# Fitting a helical minibinder to single-strand binding protein

The binder covered a surface of single-strand binding protein made mostly of β-strands and the loops between them. At one end lay a loop bearing a proline and a phenylalanine; at the other, a strand hairpin carried a tryptophan among lysines and glutamates.

Target sequence: MEITGKLLKKSEIRQPSETFTVQEFYLDCSRYDQITGQKRENILKFQVTGSKIDTVLSKVNNGDLVNVFFNVKGRFWEKETEGEVKKGHSQSLDAWRIDIKQPSNGETIEYEDDDLPF

Starting binder, with three helices: SNLSVKEAIALMEKEMYKIFDEYAKRMKKKKEGGMSDEEFDDALSDTYNMMMSIYDFFKEEVKKDPKNAEKLVKMFVKILEQVVNQ

This is the structural model for those sequences.
């Protein structure tokens, strides 16, 4: 799958083990109504793992207009302990390629650093 | 209980990383027995994503029921051990 948006921010690289790294980023895929100017907000969180971090994310900067190629993964989980059952759902957007469509030219990003979760 | 909400969340994160690291080491040994790089990366990523989903679920449970924070942390750890041992 692929989607175009403006890169807002990259997380710090997390390393849960010697052999596993993960970095997240937010992509602003919001659209504006051409007549009213109303914003239809669409902010997506992606992740990149392992060696792909260097090849996918290292060259991309905040404010770049990019095309992101990704897989969607999702699973239910159900676990029981001490007679209690807990249920949930896991979903991720796993990026494997990013193409820079237009590098940032110093335009202001609508979201400030302290408005973002990371 | 002796755990605050903040302390419980921090402990769950610490235990999750410990359990994941042990799993990753076992998977590295299994990879030497014939697993491809892609299969290895997918297994680690899938397991990490599931552990994070369970962690997020239990964070909300602790916030809703702070008096049982210690019990909830213990349940969380037992569930993560099930994830990595199957």
């Amino acid at each position: 799958m692929e989607i175009t948006g403006k890169l807002l921010k990259k997380s710090e690289i997390r390393q849960p083990s010697e052999t596993f790294t993960v970095q997240e980023f937010y992509l602003d895929c919001s659209r504006y109504d051409q007549i009213t100017g109303q914003k239809r907000e669409n902010i997506l969180k992606f992740q990149v793992t392992g060696s792909k971090i260097d090849t996918v994310l290292s060259k991309v900067n905040n404010g770049d207009l990019v095309n992101v190629f990704f897989n969607v993964k999702g699973r239910f989980w159900e676990k029981e302990t001490e007679g209690e059952v807990k249920k949930g759902h896991s979903q991720s957007l796993d990026a494997w390629r990013i193409d820079i469509k237009q590098p940032s030219n110093g335009e202001t990003i609508e979201y400030e650093d302290d408005d973002l979760p990371f | 209980s002796n755990l605050s909400v903040k302390e419980a969340i921090a402990l769950m994160e610490k235990e999750m990383y410990k359990i994941f690291d042990e799993y990753a080491k076992r998977m590295k040994k299994k990879k030497e027995g014939g697993m491809s790089d892609e299969e290895f990366d997918d297994a680690l990523s899938d397991t990490y994503n599931m552990m994070m989903s369970i962690y997020d679920f239990f964070k909300e449970e602790v916030k809703k029921d702070p008096k049982n924070a210690e019990k909830l942390v213990k349940m969380f750890v037992k569930i993560l051990e099930q994830v990595v041992n199957q």

Every structure and every effect on binding described here was computed, and none was measured. Each design was compared with the parent, meaning the best design up to that point. All substitutions were in the binder and came in pairs, which limits what can be attributed to either one.

## 1. Binder positions 57 and 79

The first design changed phenylalanine 57 to histidine and isoleucine 79 to tyrosine. Phe57 had rested on target Trp77 and Lys86, and Ile79 on target Lys79 and Thr81. The predicted effect was strongly negative. No reliable pose emerged, so a poor fit of the bulky tyrosine against the hairpin is only a possibility.

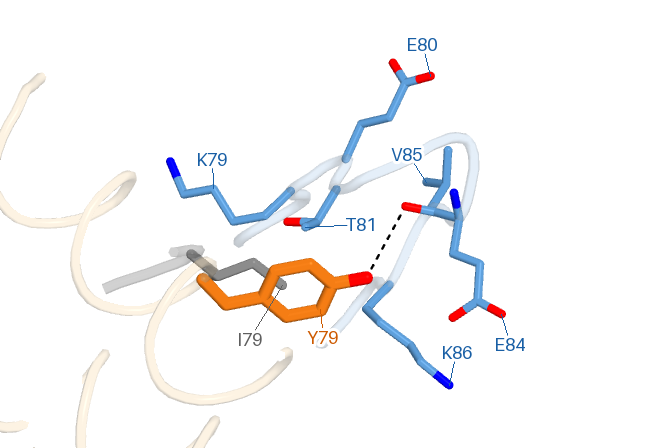
Isoleucine 79 to tyrosine near target Lys79, Thr81 and Lys86, with the old side chain gray, the new one orange and target residues blue. In every panel, a dashed line is a polar contact in that particular model; the text follows the consensus of the predictions, so the two can differ.

## 2. Binder positions 53 and 82

Next came serine 53 to phenylalanine and glutamine 82 to tyrosine. Ser53 had hydrogen-bonded to target Trp77 and the His89 backbone while touching Ser90; Gln82 had bonded to the target's Glu80 backbone. This design was predicted to bind far worse, and its placement was uncertain. Phenylalanine cannot replace serine's hydrogen bonds and probably needed too much room.

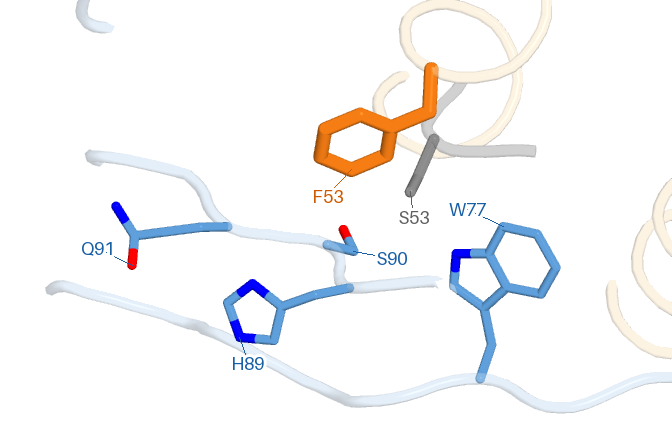
Serine 53 to phenylalanine, overlaid on the parent's pose beside target Trp77, His89 and Ser90.

## 3. Binder positions 20 and 54

Two hydrophobic residues grew: phenylalanine 20 to tryptophan and isoleucine 54 to phenylalanine. The former had lain against target Pro16, Ser17 and Phe20, the latter against target Trp77. Predicted binding was much worse, with no dependable arrangement of the two chains. Either larger ring may have crowded a site that was already filled.

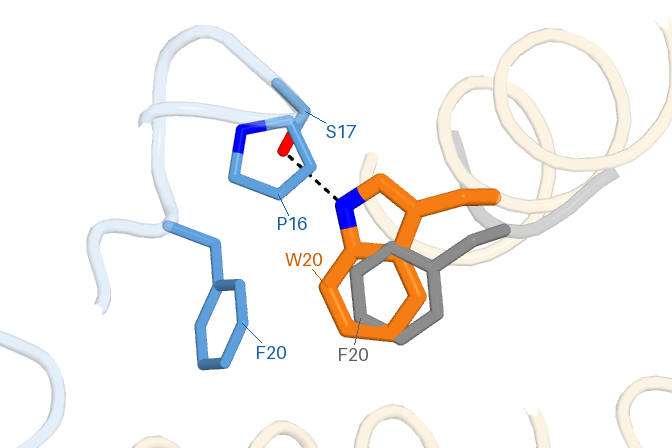
Phenylalanine 20 to tryptophan beside target Pro16, Ser17 and Phe20.

## 4. Binder positions 53 and 83

Serine 53 to leucine was paired with valine 83 to glutamate. The serine had bonded to target Trp77 and the His89 backbone, whereas Val83 had only grazed target Lys79. The predicted effect was again very negative, and the pose could not be trusted. Two different hydrophobic replacements had now fared alike, suggesting that position 53 needed a small polar side chain.

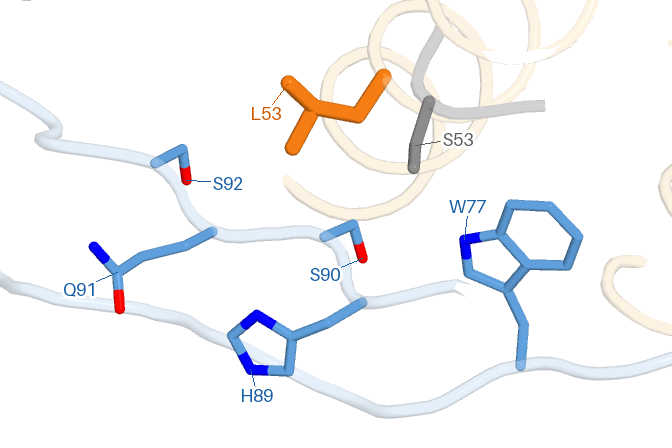
Serine 53 to leucine among target Trp77, His89, Ser90 and Ser92.

## 5. Binder positions 17 and 21

In the first helix, the substitutions were tyrosine 17 to lysine and aspartate 21 to histidine. The original residues had covered target Pro16 and Ser17, respectively. The design was predicted to bind worse. Both replacements only brushed the target loop, and the likely cost was lost packing, since a flexible lysine lacks the flat face that an aromatic ring offers a proline.

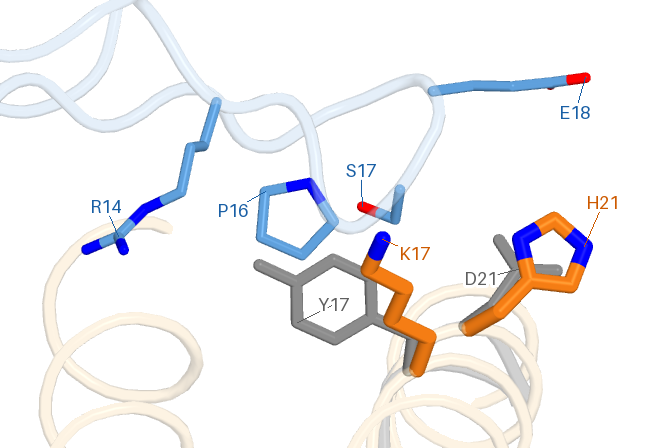
Tyrosine 17 to lysine and aspartate 21 to histidine beside target Pro16 and Ser17.

## 6. Binder positions 54 and 79

This design combined isoleucine 54 to methionine with isoleucine 79 to glycine. Ile54 had touched target Trp77, and Ile79 target Lys79 and Thr81. The predicted effect was negative. Met54 kept the tryptophan contact and reached target Lys79, but Gly79 made little contact, and the binder's nearby Lys78 and Gln82 lost their bonds to the hairpin. Removing a side chain there probably loosened the third helix's hold.

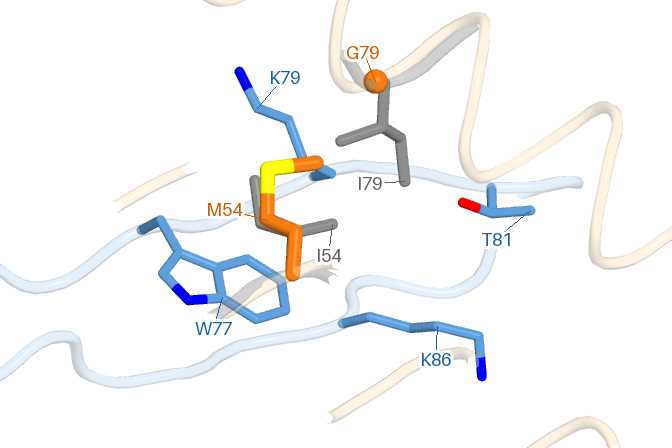
Isoleucine 54 to methionine and isoleucine 79 to glycine near target Trp77, Lys79 and Thr81.

## 7. Binder positions 48 and 57

Two rings became polar: tyrosine 48 to glutamate and phenylalanine 57 to asparagine. Tyr48 had packed against target Pro16, Phe20 and Val22, and Phe57 against target Trp77 and Lys86. Predicted binding was essentially unchanged, and the parent stayed. Glu48 gave up Val22 but formed a salt bridge with target Arg14; Asn57 still touched Trp77 and bonded to the target's Lys87 backbone. New polar interactions may have offset the lost packing.

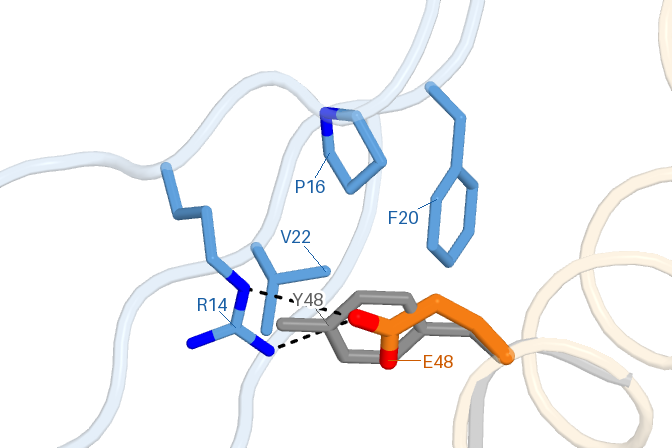
Tyrosine 48 to glutamate among target Arg14, Pro16, Phe20 and Val22.

## 8. Binder positions 48 and 79

Tyrosine 48 to leucine came with isoleucine 79 to serine. These residues had covered the target's Pro16–Phe20–Val22 patch and its Lys79–Thr81 stretch, respectively. The design was predicted to bind much worse and had no convincing pose. Both ends of the interface may have weakened together, with leucine offering neither tyrosine's broad ring nor glutamate's compensating charge.

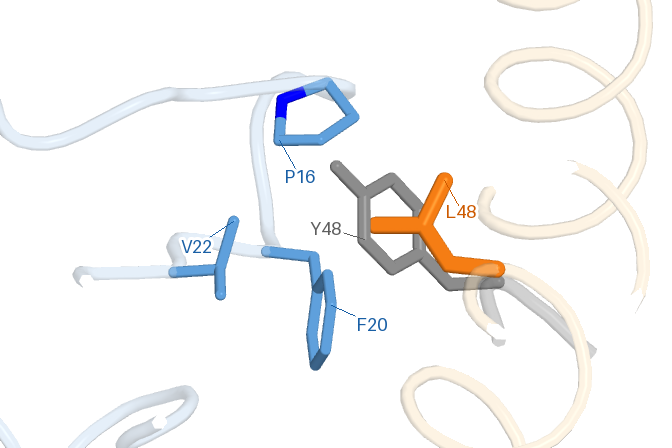
Tyrosine 48 to leucine beside target Pro16, Phe20 and Val22.

## 9. Binder positions 50 and 76

The substitutions were methionine 50 to glutamate and phenylalanine 76 to tyrosine. Met50 had lain on target Arg75 and Trp77, while Phe76 had no lasting target contact. The predicted effect was positive, and this design became the parent.

Glu50 kept the Trp77 contact and formed a salt bridge with target Lys79. The binder's Ile79 also reached target Lys86, and its Gln86 bonded to target Lys79. Tyr76 remained clear of the target, so an acid suited to this basic neighbourhood was the likelier explanation, though it was not tested alone.

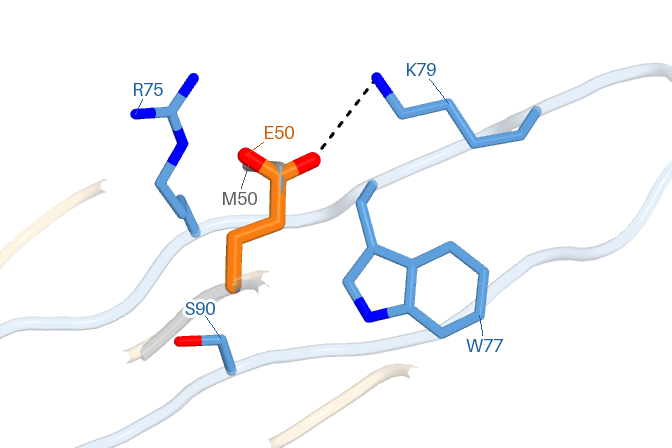
Methionine 50 to glutamate near target Arg75, Trp77 and Lys79.

## 10. Binder positions 6 and 12

Lysine 6 to glutamate and methionine 12 to leucine altered two first-helix residues that had made no persistent target contact. The predicted effect was neutral, and neither was kept. The new side chains also stayed out of the interface, which probably explains the indifference.

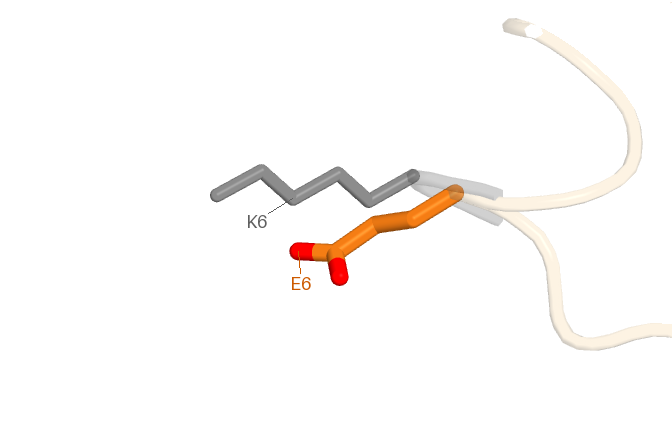
Lysine 6 to glutamate, with no target residue near enough to show.

## 11. Binder positions 44 and 61

Here leucine 44 to tyrosine accompanied glutamate 61 to glutamine. Leu44 had packed against target Phe20, and Glu61 had lightly touched target Lys86. Predicted binding was worse. Tyr44 kept Phe20 and hydrogen-bonded to target Thr19, but the binder's Phe40 lost its contact with that threonine. The tyrosine may have displaced its neighbour, and neutralizing Glu61 may have weakened the attraction to Lys86.

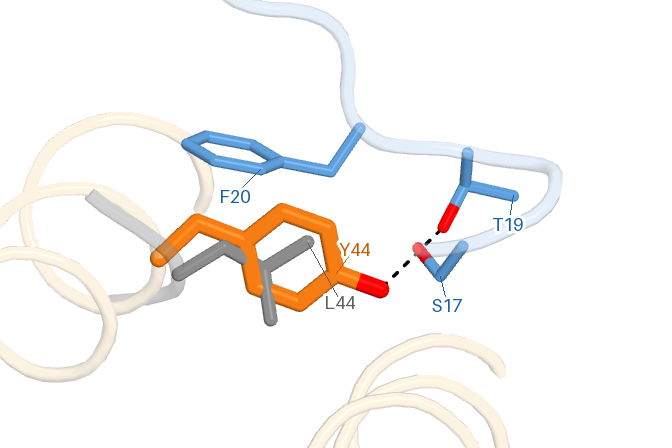
Leucine 44 to tyrosine beside target Thr19 and Phe20.

## 12. Binder positions 42 and 58

This pair was aspartate 42 to glutamate and phenylalanine 58 to aspartate. In the parent, Asp42 had formed a salt bridge with target Lys73, and Phe58 had leaned on target Lys86. The design was predicted to bind worse. Glu42 preserved its bridge. Asp58 paired with target Lys79, while the binder's Glu50 lost that partner and its Lys71 and Met75 left target Glu84. The added acid seemingly competed for an occupied lysine at the expense of hydrophobic packing.

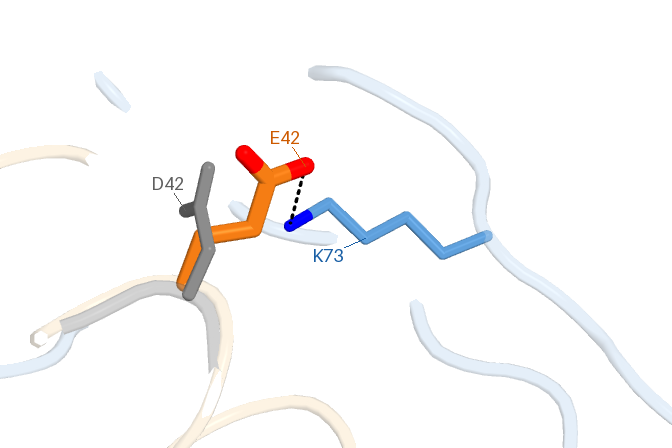
Aspartate 42 to glutamate beside target Lys73.

## 13. Binder positions 75 and 79

The third helix received methionine 75 to glutamate and isoleucine 79 to valine. Met75 had touched target Thr81 and Glu84, and Ile79 target Lys79, Thr81 and Lys86. The predicted effect was negative. Glu75 touched target Glu82 and bridged to Lys86, but Val79 retained only Lys79. A new salt bridge apparently could not make up for reduced nonpolar coverage of the hairpin.

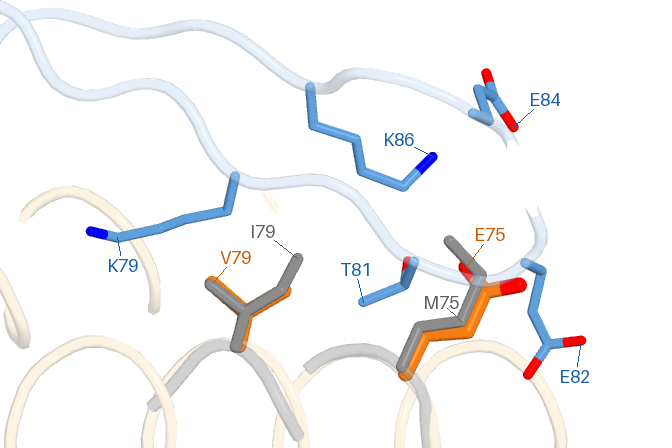
Methionine 75 to glutamate and isoleucine 79 to valine near target Lys79, Thr81, Glu82, Glu84 and Lys86.

## 14. Binder positions 50 and 78

Glutamate 50 to tyrosine and lysine 78 to leucine replaced the salt-bridge partners of target Lys79 and Glu82, respectively. Glu50 had also touched target Trp77. The design was predicted to bind far worse. Tyr50 lay on target Arg75 and Trp77, and Leu78 on Glu82, but both bridges were gone, as was the one from binder Asp42 to target Lys73. Packing alone seemed a poor exchange for charge pairing.

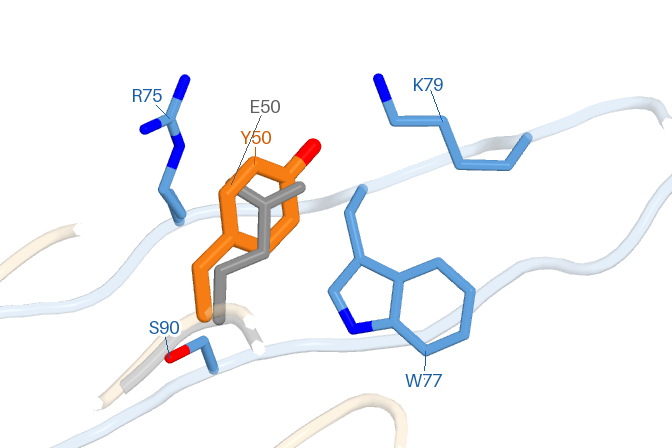
Glutamate 50 to tyrosine near target Arg75, Trp77 and Lys79.

## 15. Binder positions 75 and 86

Methionine 75 to glutamate returned, now with glutamine 86 to asparagine. Met75 had rested on target Thr81 and Glu84, and Gln86 had bonded to target Lys79. Predicted binding was worse. The shorter Asn86 lost contact, while Glu75 kept Thr81 but sat close to the target's negatively charged Glu84. In both designs containing it, Glu75 lay beside a target glutamate, suggesting that this site preferred an uncharged residue.

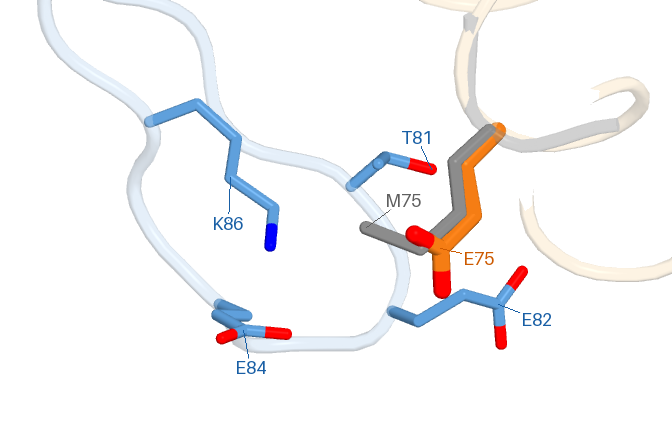
Methionine 75 to glutamate near target Thr81, Glu82 and Glu84.

## 16. Binder positions 21 and 50

The next pair was aspartate 21 to glutamate and glutamate 50 to lysine. Asp21 had touched target Ser17; Glu50 had touched target Trp77 and bridged to Lys79. The predicted effect was strongly negative. Glu21 maintained its contact, but Lys50, though still on Trp77, brought a positive charge next to target Arg75. Exchanging attraction for repulsion was the probable cause, consistent with a preference for an acid at position 50.

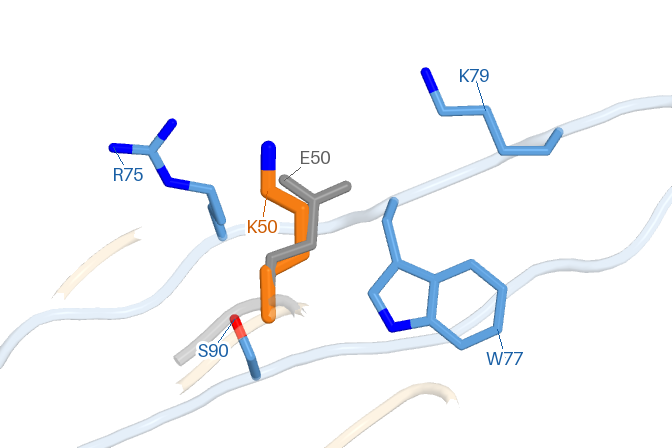
Glutamate 50 to lysine near target Arg75, Trp77 and Lys79.

## 17. Binder positions 40 and 54

Phenylalanine 40 to leucine was combined with isoleucine 54 to tryptophan. The old residues had packed against target Thr19 and Trp77, respectively. This design was predicted to bind much worse. Leu40 lost the target. Trp54 spread across target Trp77, Lys79 and Lys86, but the binder's Phe57 came away from Trp77 and its Lys71 and Met75 from target Glu84. The large ring probably gained its contacts by pushing others aside.

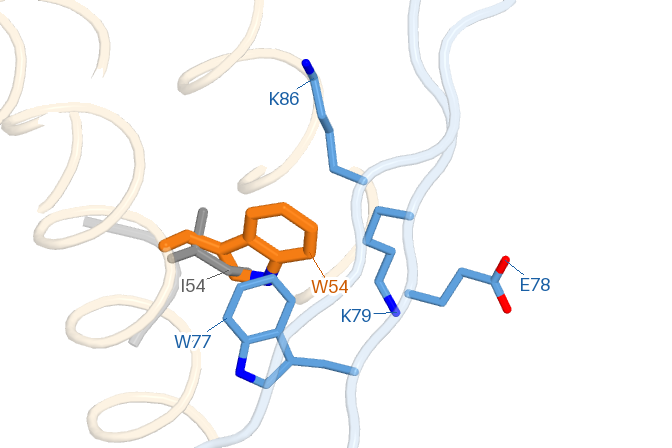
Isoleucine 54 to tryptophan beside target Trp77, Lys79 and Lys86.

## 18. Binder positions 41 and 57

The substitutions were aspartate 41 to glutamate and phenylalanine 57 to glutamine. Asp41 had no stable target contact, and Phe57 had lain against target Trp77 and Lys86. The design was predicted to bind better and became the parent.

Glu41 only skimmed target Ser51. Gln57 stayed on Trp77 and bonded to the target's Lys87 backbone, as asparagine had. Target Lys86 gained a salt bridge from binder Glu61 and packing from binder Tyr76, although binder Lys71 lost its bridge to target Glu84. The amide plausibly suited the exposed strand edge while freeing Lys86 for other partners.

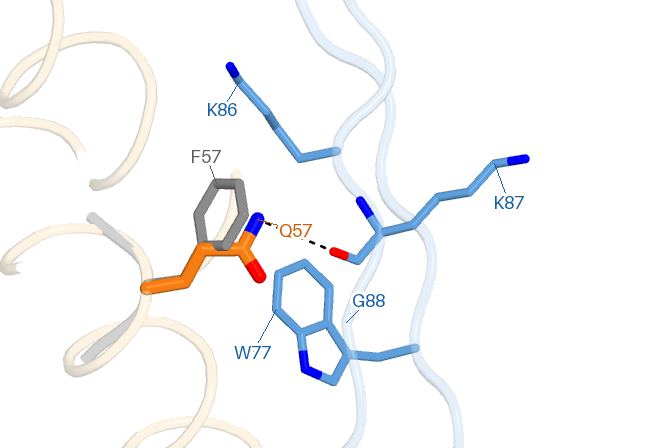
Phenylalanine 57 to glutamine beside target Trp77, Lys86 and Lys87.

## 19. Binder positions 17 and 78

Tyrosine 17 to tryptophan came with lysine 78 to glutamate. Tyr17 had covered target Pro16, and Lys78 had bridged to target Glu82. The predicted effect was negligible, so the parent was retained. Trp17 kept Pro16 and reached target Arg14; Glu78 bonded to target Thr81 but faced the like charge of Glu82. Gains and losses may have cancelled, and the Lys78 bridge appeared dispensable in this setting.

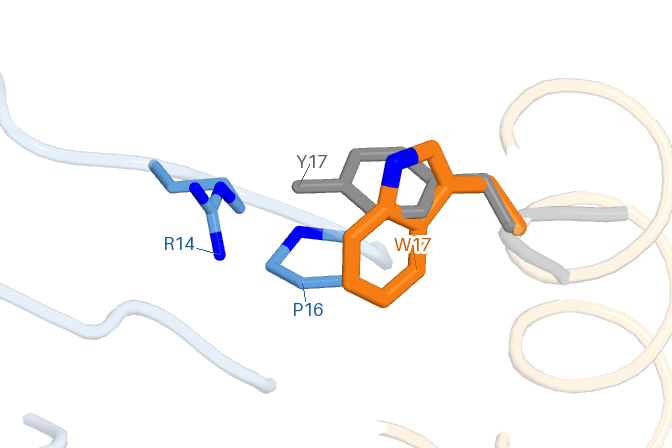
Tyrosine 17 to tryptophan beside target Arg14 and Pro16.

## What the target asked of a binder

Design 18 was the best overall, with a confidently modelled interface and far better predicted binding than the start. It carried methionine 50 to glutamate and phenylalanine 76 to tyrosine from design 9, plus aspartate 41 to glutamate and phenylalanine 57 to glutamine.

Final sequence: SNLSVKEAIALMEKEMYKIFDEYAKRMKKKKEGGMSDEEFEDALSDTYNEMMSIYDQFKEEVKKDPKNAEKLVKMYVKILEQVVNQ

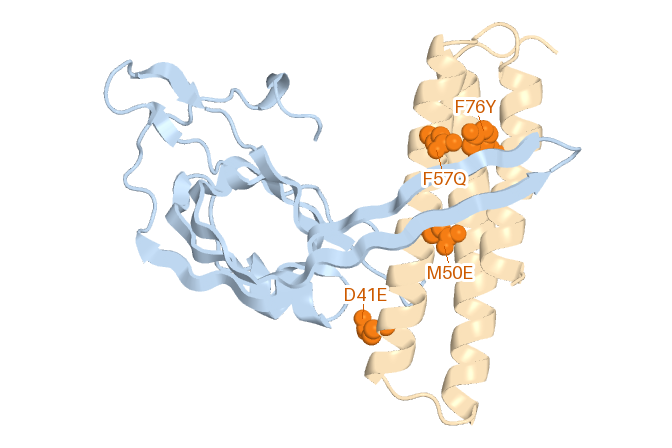
The final complex, with the target pale blue, the binder pale orange and side chains differing from the start as orange spheres.

Around target Trp77, the predictions favored a small hydrogen-bonding serine at binder position 53, isoleucine at 54, and an amide at 57 that could reach the target backbone. They favored acids at 50 and 61, facing target Lys79 and Lys86. The binder's Asp46 and Asn49 supplied further polar contacts, to target Lys73 and to Gln47 and Ser92, but were never varied.

The flanks were mainly nonpolar. Over the target's Pro16–Phe20 loop, the predictions favored keeping rings at binder positions 17, 20 and 40 and leucine at 44, with tyrosine or possibly glutamate at 48. Along the hairpin, they favored Met75 and Ile79, with every design that replaced either predicted to bind worse.

Within the limits of paired substitutions, the predictions argued against bulk at binder positions 53 and 54, a shorter or aromatic side chain at 79, a positive charge at 50, and acids at 58 or 75, where they competed for a target lysine or met the target's own glutamates.